Target, a DUF2690 domain-containing protein from Actinomycetes: MKRTLLALTASAAVALATTAGPAAASNPVDVTKESCFSNQTLRAGCVSLKWDASDRNVRAIGLAWSKGDPKVGAVTELTLQRRTCGGSWSTVSYDADPDGYAVLDTVGSPAYSAGLTGRQWRAKAVVSWKVSGYPSTRGSSVRTTPVFGSC

Starting minibinder: MTKEELRELLRRIRRARSVEEALSILMDGIREARRRGGEGLSDEDLEEIVEIFLRKLIRFLANSEDIAENIPEFVSQVVRELEEFLRR

Structure prediction before any mutation:
Amino acid sequence: MKRTLLALTASAAVALATTAGPAAASNPVDVTKESCFSNQTLRAGCVSLKWDASDRNVRAIGLAWSKGDPKVGAVTELTLQRRTCGGSWSTVSYDADPDGYAVLDTVGSPAYSAGLTGRQWRAKAVVSWKVSGYPSTRGSSVRTTPVFGSC
Amino acid sequence: MTKEELRELLRRIRRARSVEEALSILMDGIREARRRGGEGLSDEDLEEIVEIFLRKLIRFLANSEDIAENIPEFVSQVVRELEEFLRR
């Protein structure tokens, strides 16, 4: 909790400069990539990919919102994708919420170990909507996050 | 929509008890303002306001293990950011 209160070392500034080398070089802060849309304020959707600096993992989440006569929405697909730099995308996680039609629906992926470099990641969501009480999908939108990860 | 109208909408959002309620308040308010037309925030500004809200929302969902417990903090953060947007 108060682990950062090691002010007992008078030369801490020099020691902090030497101990900050690896962390400062990587500069490990959380990174979020997302892509969102809104259509005439009746429908909205987002996909997000977050890299958690503390746990060094990535996780995707999708969101669907639909409020209009009489439509409801769902995140009908959420995929987390990875590639070696220069390579083809592979799906790491597939999550579907076909029963999640509501005014608001959210879906999350499991977390996967990931570094800042060497591989690239993105997430894709399909946001679908239908008339409440009817099975047929009336439309969908696809969103893909910007790429996370440097080469 | 005028900036004062948006500030009133943000006051209602701050009292929201769920993500669905907060988003509905915002979207309904903007839809009504577009239907009325008139002076105030441009369509581009309104689109940016919605995008700011949605980005904060998806980041909140990505970072929260217990969504219901953290709603008050979420609405306060998004309201603060949108108020800062209005100051520009």
């Amino acid at each position: 909790m108060k682990r950062t209160l090691l002010a007992l070392t008078a030369s801490a500034a020099v020691a902090l400069a030497t101990t900050a080398g690896p962390a400062a070089a990587s500069n490990p802060v959380d990174v979020t990539k997302e892509s969102c849309f809104s259509n005439q304020t009746l429908r909205a959707g987002c996909v997000s990919l977050k890299w958690d600096a503390s746990d060094r993992n990535v996780r995707a989440i999708g969101l669907a919102w639909s409020k209009g006569d009489p439509k409801v929405g769902a995140v009908t697909e959420l995929t987390l994708q990875r590639r070696t730099c220069g390579g083809s995308w592979s799906t790491v996680s597939y999550d579907a919420d076909p029963d999640g039609y509501a005014v608001l629906d959210t879906v999350g992926s499991p977390a996967y170990s990931a570094g800042l470099t060497g591989r690239q990641w993105r997430a894709k969501a399909v946001v679908s909507w239908k008339v409440s009480g009817y099975p047929s999908t009336r439309g969908s939108s696809v969103r893909t996050t910007p790429v996370f990860g440097s080469c | 929509m005028t900036k004062e109208e948006l500030r009133e909408l943000l006051r209602r959002i701050r009292r929201a008890r769920s993500v669905e309620e907060a988003l509905s308040i915002l979207m309904d308010g903007i839809r009504e303002a577009r239907r009325r037309g008139g002076e105030g925030l441009s369509d581009e500004d309104l689109e940016e306001i919605v995008e700011i809200f949605l980005r904060k929302l998806i980041r909140f969902l990505a970072n929260s293990e217990d969504i219901a417990e953290n709603i008050p903090e979420f609405v306060s953060q998004v309201v603060r950011e949108l108020e800062e947007f209005l100051r520009r």

Every structure and outcome below was computed, so the rankings reflect predicted interfaces and not measured affinities.

## Mutant 1: L54W

Binder Leu54, in helix 3, lay against Cys36 and Ala44 on the target's strands. With tryptophan there, the mutant ranked far lower than the starting design and had no reliable bound model. The large indole probably did not fit the space that leucine had filled.

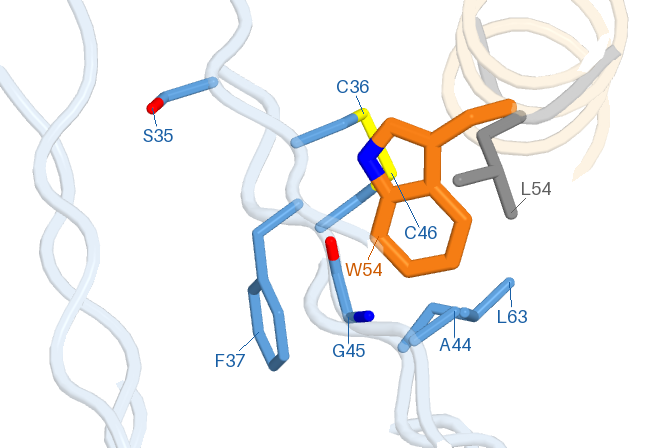
L54W overlaid on the earlier pose near target Cys36 and Ala44, with the old side chain gray, the new one orange and target residues blue. Dashes in these pictures mark polar contacts in a single prediction; the text follows the consensus of the predictions, so the two can differ.

## Mutant 2: L57Y + I67V

Binder Leu57, in helix 3, touched target Leu63, while binder Ile67, in helix 4, had no consistent target contact. The ranking was essentially unchanged, so the starting design stayed. Tyr57 reached target Leu104 as well as Leu63, Val67 remained off the interface, and binder Arg34 gained a hydrogen bond to the backbone of target Gln40. The added contacts brought no net benefit in this pairing.

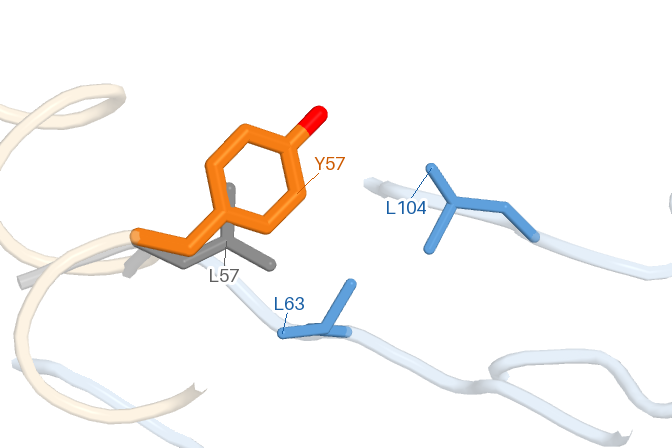
L57Y beside target Leu63 and Leu104.

## Mutant 3: L54T

Threonine replaced binder Leu54, the neighbour of target Cys36 and Ala44. This mutant ranked far lower and could not be placed with confidence. Short, polar threonine likely left the nonpolar patch underfilled. Taken with the tryptophan result, this suggested a need for a medium-sized hydrophobic side chain.

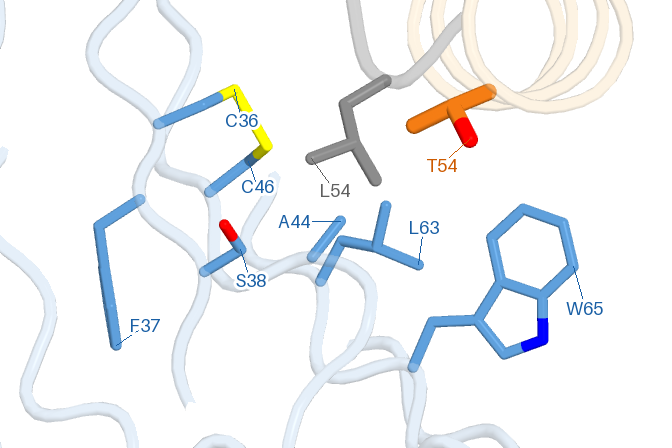
L54T near target Cys36, Ala44, Leu63 and Trp65.

## Mutant 4: V19L + R59K

Binder Val19, in helix 2, rested on target Leu104, and binder Arg59, in helix 3, formed a salt bridge with target Glu34. Although both replacements were conservative, the pair ranked far lower, with no dependable pose. Leucine may have crowded its site, or lysine may have paired less well with the carboxylate; their effects could not be separated.

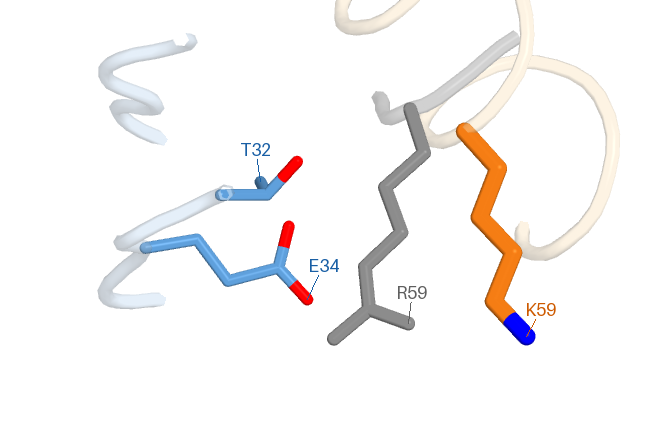
R59K near target Thr32 and Glu34.

## Mutant 5: M27A + Q77E

Binder Met27, in helix 2, contacted target Thr41 and Trp65; binder Gln77, in helix 4, made no lasting target contact. The mutant ranked higher and became the best design so far.

The pose shifted, bringing Ala27 against target Trp65 and Lys67, while Glu77 stayed clear of the target. Binder Arg31 and Arg34 gained hydrogen bonds to the backbones of target Lys67 and Gln40, respectively, and binder Asp43 gained one to Gln40. A smaller side chain may have let helix 2 settle closer, though neither replacement was tested alone.

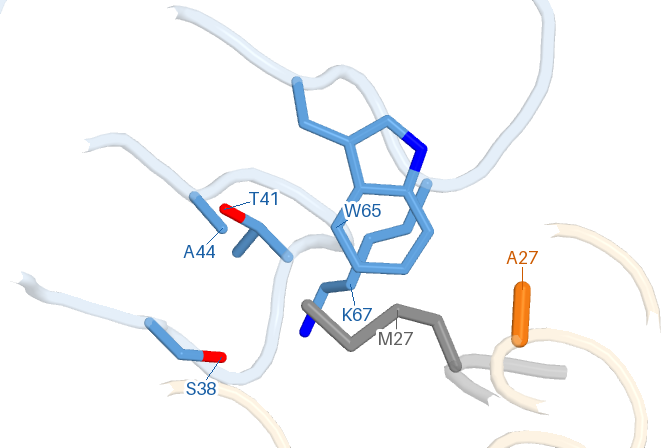
M27A near target Thr41, Trp65 and Lys67.

## Mutant 6: L23F

In helix 2, binder Leu23 sat against target Trp65 and Leu104. Phenylalanine ranked lower than the best design so far. It added contact with target Val103, but the pose moved: binder Asp43 lost its hydrogen bond to target Gln40, and binder Leu54 left target Gly45. The rigid ring seemed to gain local contact at the expense of the fit elsewhere.

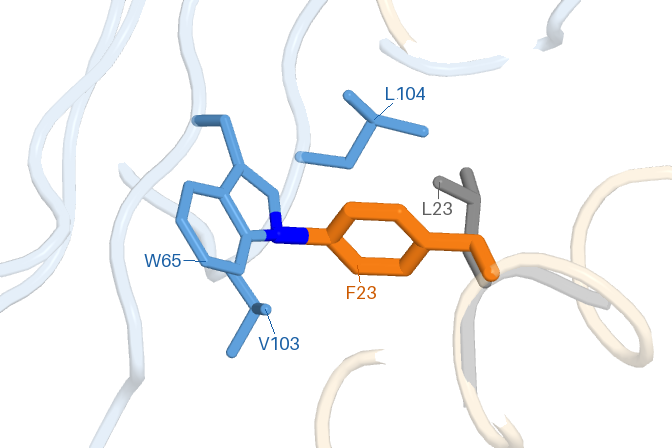
L23F near target Trp65, Val103 and Leu104, with the old binder overlaid on the new pose.

## Mutant 7: D43R

Binder Asp43, in helix 3, was hydrogen-bonded to the target's loop residue Gln40. Reversing its charge gave a mutant that ranked far lower and lacked a convincing pose. Arginine may have been too long for this spot, or its charge unfavorable near the binder's other arginines.

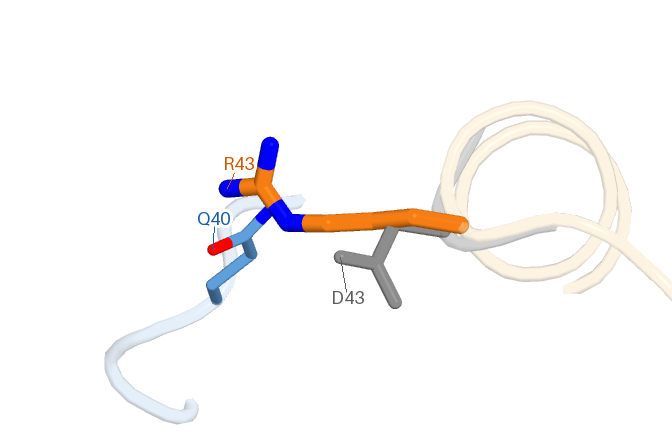
D43R overlaid on the earlier pose beside target Gln40.

## Mutant 8: R34Y + N63D

Binder Arg34, in helix 2, lay against target Gln40 and bonded to its backbone, close to the like charge of target Lys67. Binder Asn63, in helix 3, hydrogen-bonded to target Lys50. Together the replacements ranked far lower, and the binding mode was uncertain. Aspartate could in principle pair with Lys50, making loss of arginine's backbone bond a plausible but unproven cause.

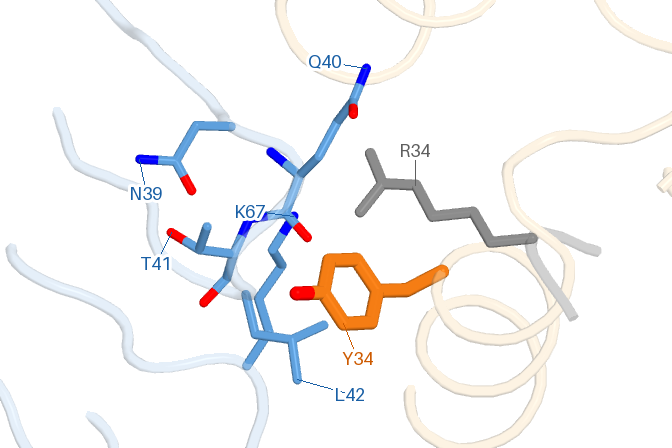
R34Y overlaid on the earlier pose near target Gln40 and Lys67.

## Mutant 9: E47L + I58F

Both positions were in binder helix 3: Glu47 touched target Ser38, and Ile58 nestled among target Cys46, Val47, Ser48, Ile61, Gly62 and Leu63. The mutant ranked far lower, without a trustworthy complex. Phenylalanine may have overfilled a snug site, while leucine removed a polar group beside a polar surface.

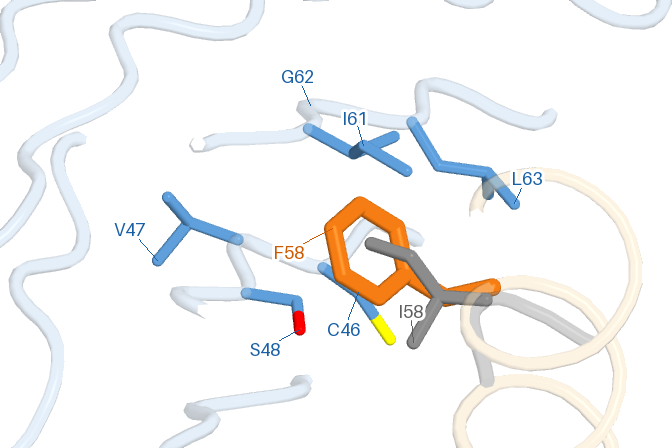
I58F overlaid on the earlier pose near target Cys46, Ser48, Ile61 and Leu63.

## Mutant 10: S24D + I71Q

Neither binder Ser24, in helix 2, nor binder Ile71, in helix 4, touched the target consistently. Replacing both produced a design that ranked higher, and it was carried forward.

Asp24 formed a salt bridge with target Lys67, whereas Gln71 stayed off the interface. Binder Ile30 gained contact with target Leu42, and binder Glu47 with target Gln40. Binder Asp43 lost its hydrogen bond to Gln40, and binder Leu54 its contact with target Gly45, so neither appeared essential. The new charge pair was the likeliest benefit, though it was not isolated.

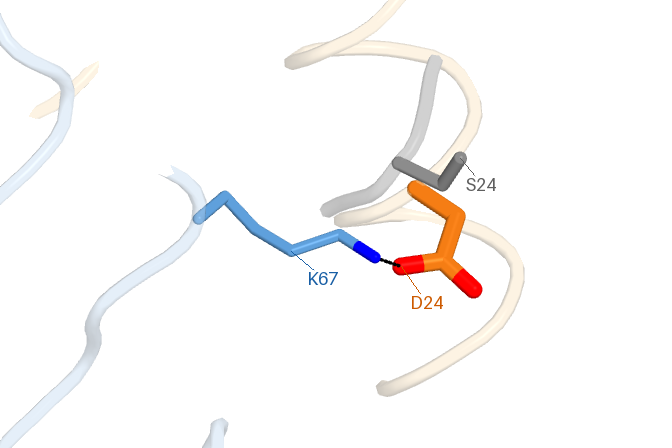
S24D beside target Lys67.

## Mutant 11: D24E + L61E

Binder Asp24 paired with target Lys67, and binder Leu61, in helix 3, grazed target Arg59, Ile61, Leu63 and Thr106. The double glutamate mutant ranked far lower. Glu24 kept the salt bridge, but binder Glu61 touched only Thr106. Binder Ala62 gained contact with target Ile61, and binder Glu47 lost its packing against target Gln40. With the bridge intact, a charge beside a largely nonpolar patch was the more likely problem.

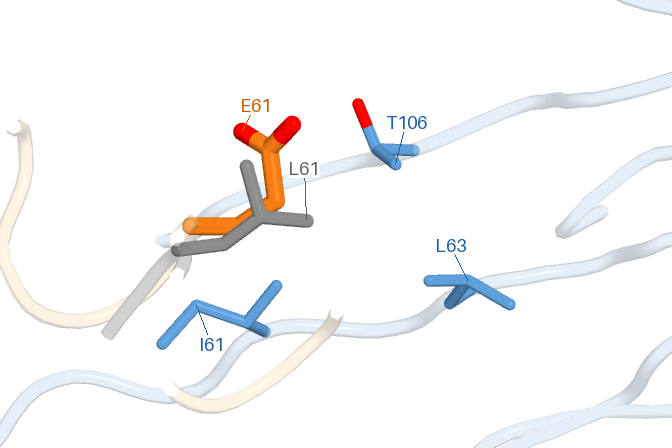
L61E near target Ile61, Leu63 and Thr106.

## Mutant 12: E47Y + V50L

Binder Glu47 lay along target Asn39 and Gln40, bonding to the latter's backbone. A turn further along helix 3, binder Val50 touched target Ser38 and Trp65. The mutant ranked far lower, and no pose was well supported. Both side chains had grown, and either could have kept the helix from seating.

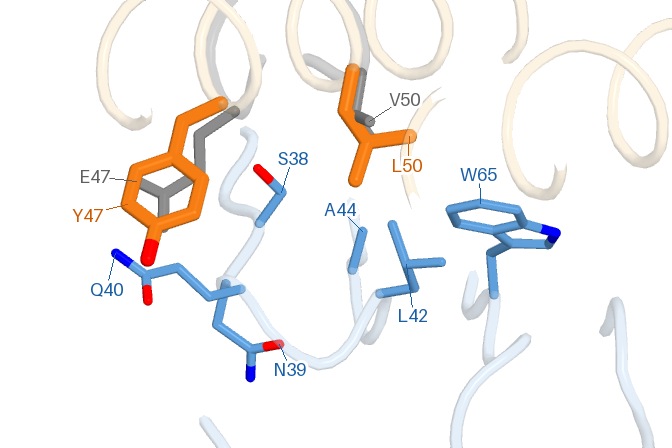
E47Y + V50L overlaid on the earlier pose near target Ser38, Asn39, Gln40 and Trp65.

## Mutant 13: A27L + D43E

Binder Ala27 fitted against target Trp65 and Lys67, and binder Asp43 against target Gln40. Lengthening both gave a mutant that ranked far lower and had no credible placement. Restored bulk at position 27 may have pushed helix 2 away, but position 43 had also fared poorly with a longer residue.

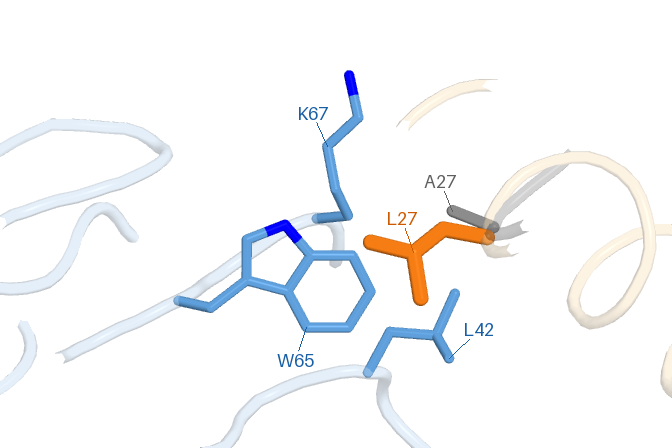
A27L overlaid on the earlier pose near target Leu42, Trp65 and Lys67.

## Mutant 14: E47L

This time binder Glu47, which contacted target Asn39 and Gln40 and bonded to the Gln40 backbone, was replaced alone. The mutant ranked lower. Leu47 touched target Ser38, Asn39 and Gln40, and its backbone bonded to Ser38, but the Gln40 hydrogen bond was gone. Binder Asp43 also lost contact with Gln40. Nonpolar packing apparently could not substitute for a hydrogen-bonding side chain here.

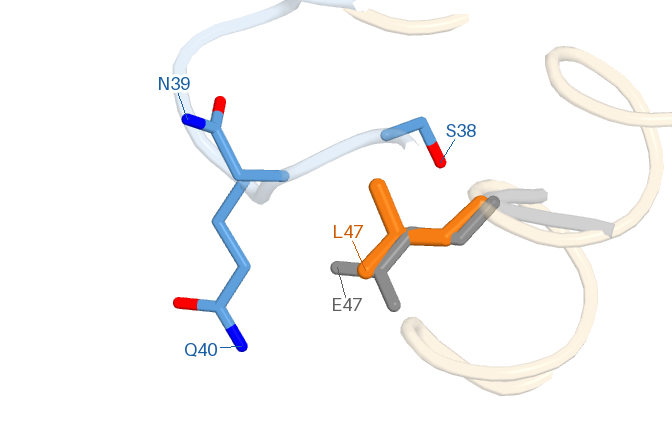
E47L near target Ser38, Asn39 and Gln40.

## Mutant 15: V50H + N63E

Binder Val50 packed against target Ser38 and Trp65, and binder Asn63 bonded to target Lys50. The combination ranked far lower.

His50 hydrogen-bonded to Ser38 and touched target Thr41 and Trp65, while Glu63 only brushed Lys50. In binder helix 2, Asp28 gained a salt bridge to target Lys67, but Ala27 and Arg31 lost their hold on that residue, and Ile30 moved from target Leu42 to Thr41. Histidine may have displaced this helix, and the lost Lys50 bond may have added to the cost.

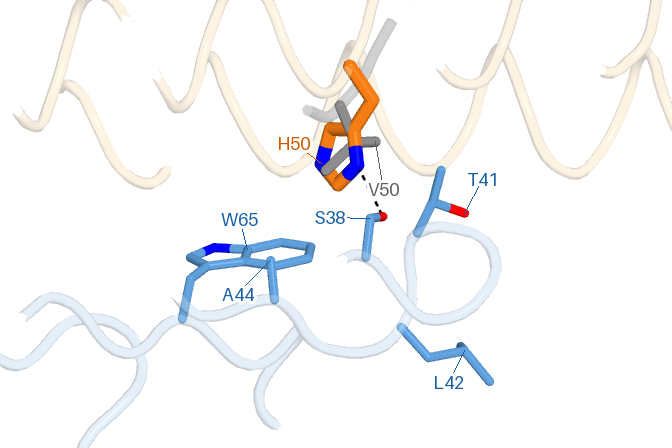
V50H near target Ser38, Thr41 and Trp65.

## Mutant 16: L57Y

Binder Leu57, which touched target Leu63, was replaced on its own. The mutant ranked higher and took over as the best design so far.

Tyr57 spanned target Leu63 and Leu104, and its ring probably covered this hydrophobic surface more fully. Binder Glu47 gained another hydrogen bond to target Gln40, binder Glu51 moved from target Phe37 and Ser38 to Cys36, and binder Asn63 packed less against target Lys50. The neutral result in mutant 2 could have reflected either I67V or the earlier background.

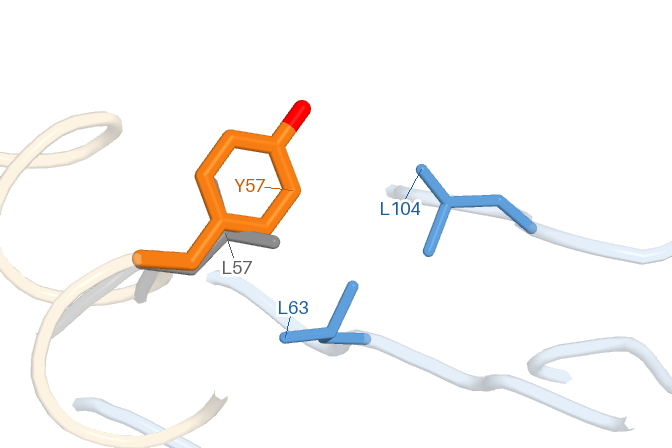
L57Y beside target Leu63 and Leu104.

## Mutant 17: R31Y

Binder Arg31, in helix 2, leaned on target Leu42 and hydrogen-bonded to the backbone of target Lys67. With tyrosine, the design ranked lower. The ring only skimmed Leu42 and made no backbone bond, although binder Glu51 regained contact with target Phe37. Arginine likely suited the site by combining a flexible nonpolar stem with a hydrogen-bonding tip.

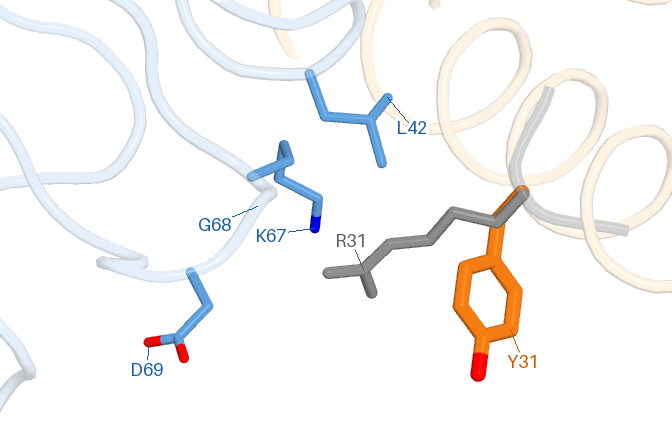
R31Y near target Leu42, Lys67, Gly68 and Asp69.

## Mutant 18: I30G

Binder Ile30, also in helix 2, packed against target Leu42. The glycine mutant ranked far lower, and its position on the target was unresolved. Glycine removed the hydrophobic side chain and may also have destabilized the helix.

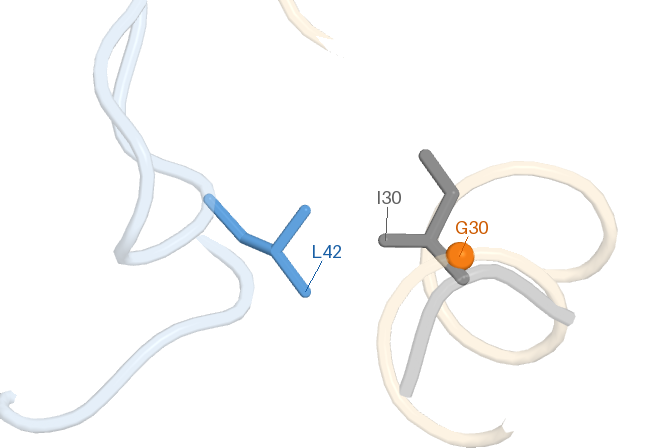
I30G overlaid on the earlier pose beside target Leu42.

## Mutant 19: L23A + R55K

Binder Leu23 touched target Trp65, while binder Arg55, in helix 3, lay on target Cys36 and formed a salt bridge with target Glu34. This pair ranked far lower.

Ala23 barely reached Trp65 and target Leu104, and Lys55 kept Cys36 but lost Glu34. Binder Leu26 gained contact with Trp65, and binder Leu54 with target Gly45 and Cys46. However, binder Arg31 lost its bond to target Lys67, and binder Glu47 lost target Ser38 and a bond to Gln40. Thinner packing and the missing salt bridge could each have contributed.

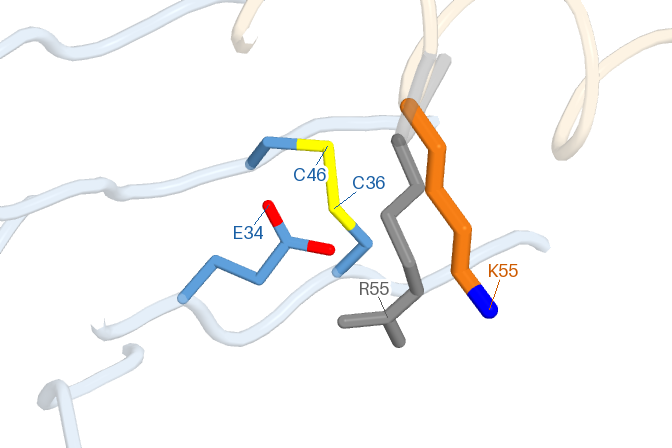
R55K near target Glu34, Cys36 and Cys46.

## The final design and what the target favors

Mutant 16 was the best overall. It carried S24D + M27A + L57Y + I71Q + Q77E, ranked far higher than the start and had a confidently predicted interface.

Final sequence: MTKEELRELLRRIRRARSVEEALDILADGIREARRRGGEGLSDEDLEEIVEIFLRKYIRFLANSEDIAENQPEFVSEVVRELEEFLRR

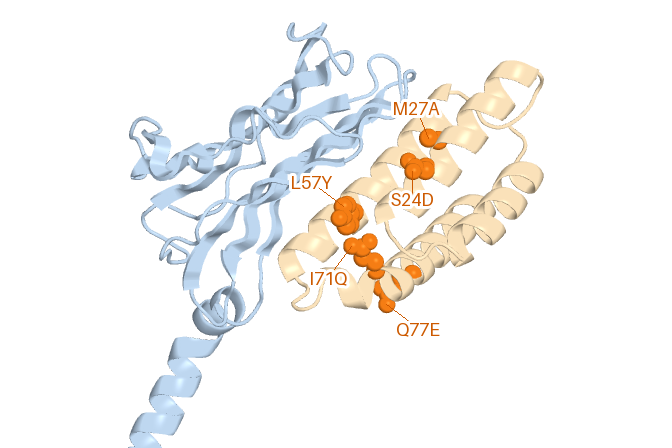
The final complex, with the target pale blue, the binder pale orange and side chains that differ from the start as orange spheres.

The predictions favored closely fitted nonpolar side chains on binder helices 2 and 3. Leu23, Val50 and Leu54 met target Trp65, Ile30 covered target Leu42, and Ile58 sat among target Cys46, Ile61 and Leu63. Tyrosine at binder position 57, reaching target Leu104, was the only replacement that helped when made alone. A small residue at 27 and a nonpolar one at 61 also appeared preferable, on evidence from paired replacements.

Around this core, the models favored matched polar groups: binder Asp24 and Arg31 at target Lys67; binder Arg34, Asp43 and Glu47 at target Gln40; binder Arg55 and Arg59 at target Glu34; and binder Asn63 at target Lys50.

The clearest changes to avoid in the binder were a much larger or a small polar residue at 54, glycine at 30, arginine at 43, aromatic rings at 23 or 31, and leucine at 47. Paired replacements also cautioned against extra bulk at 27, 50 or 58, acidic residues at 61 or 63, and lysine in place of the arginines facing target Glu34.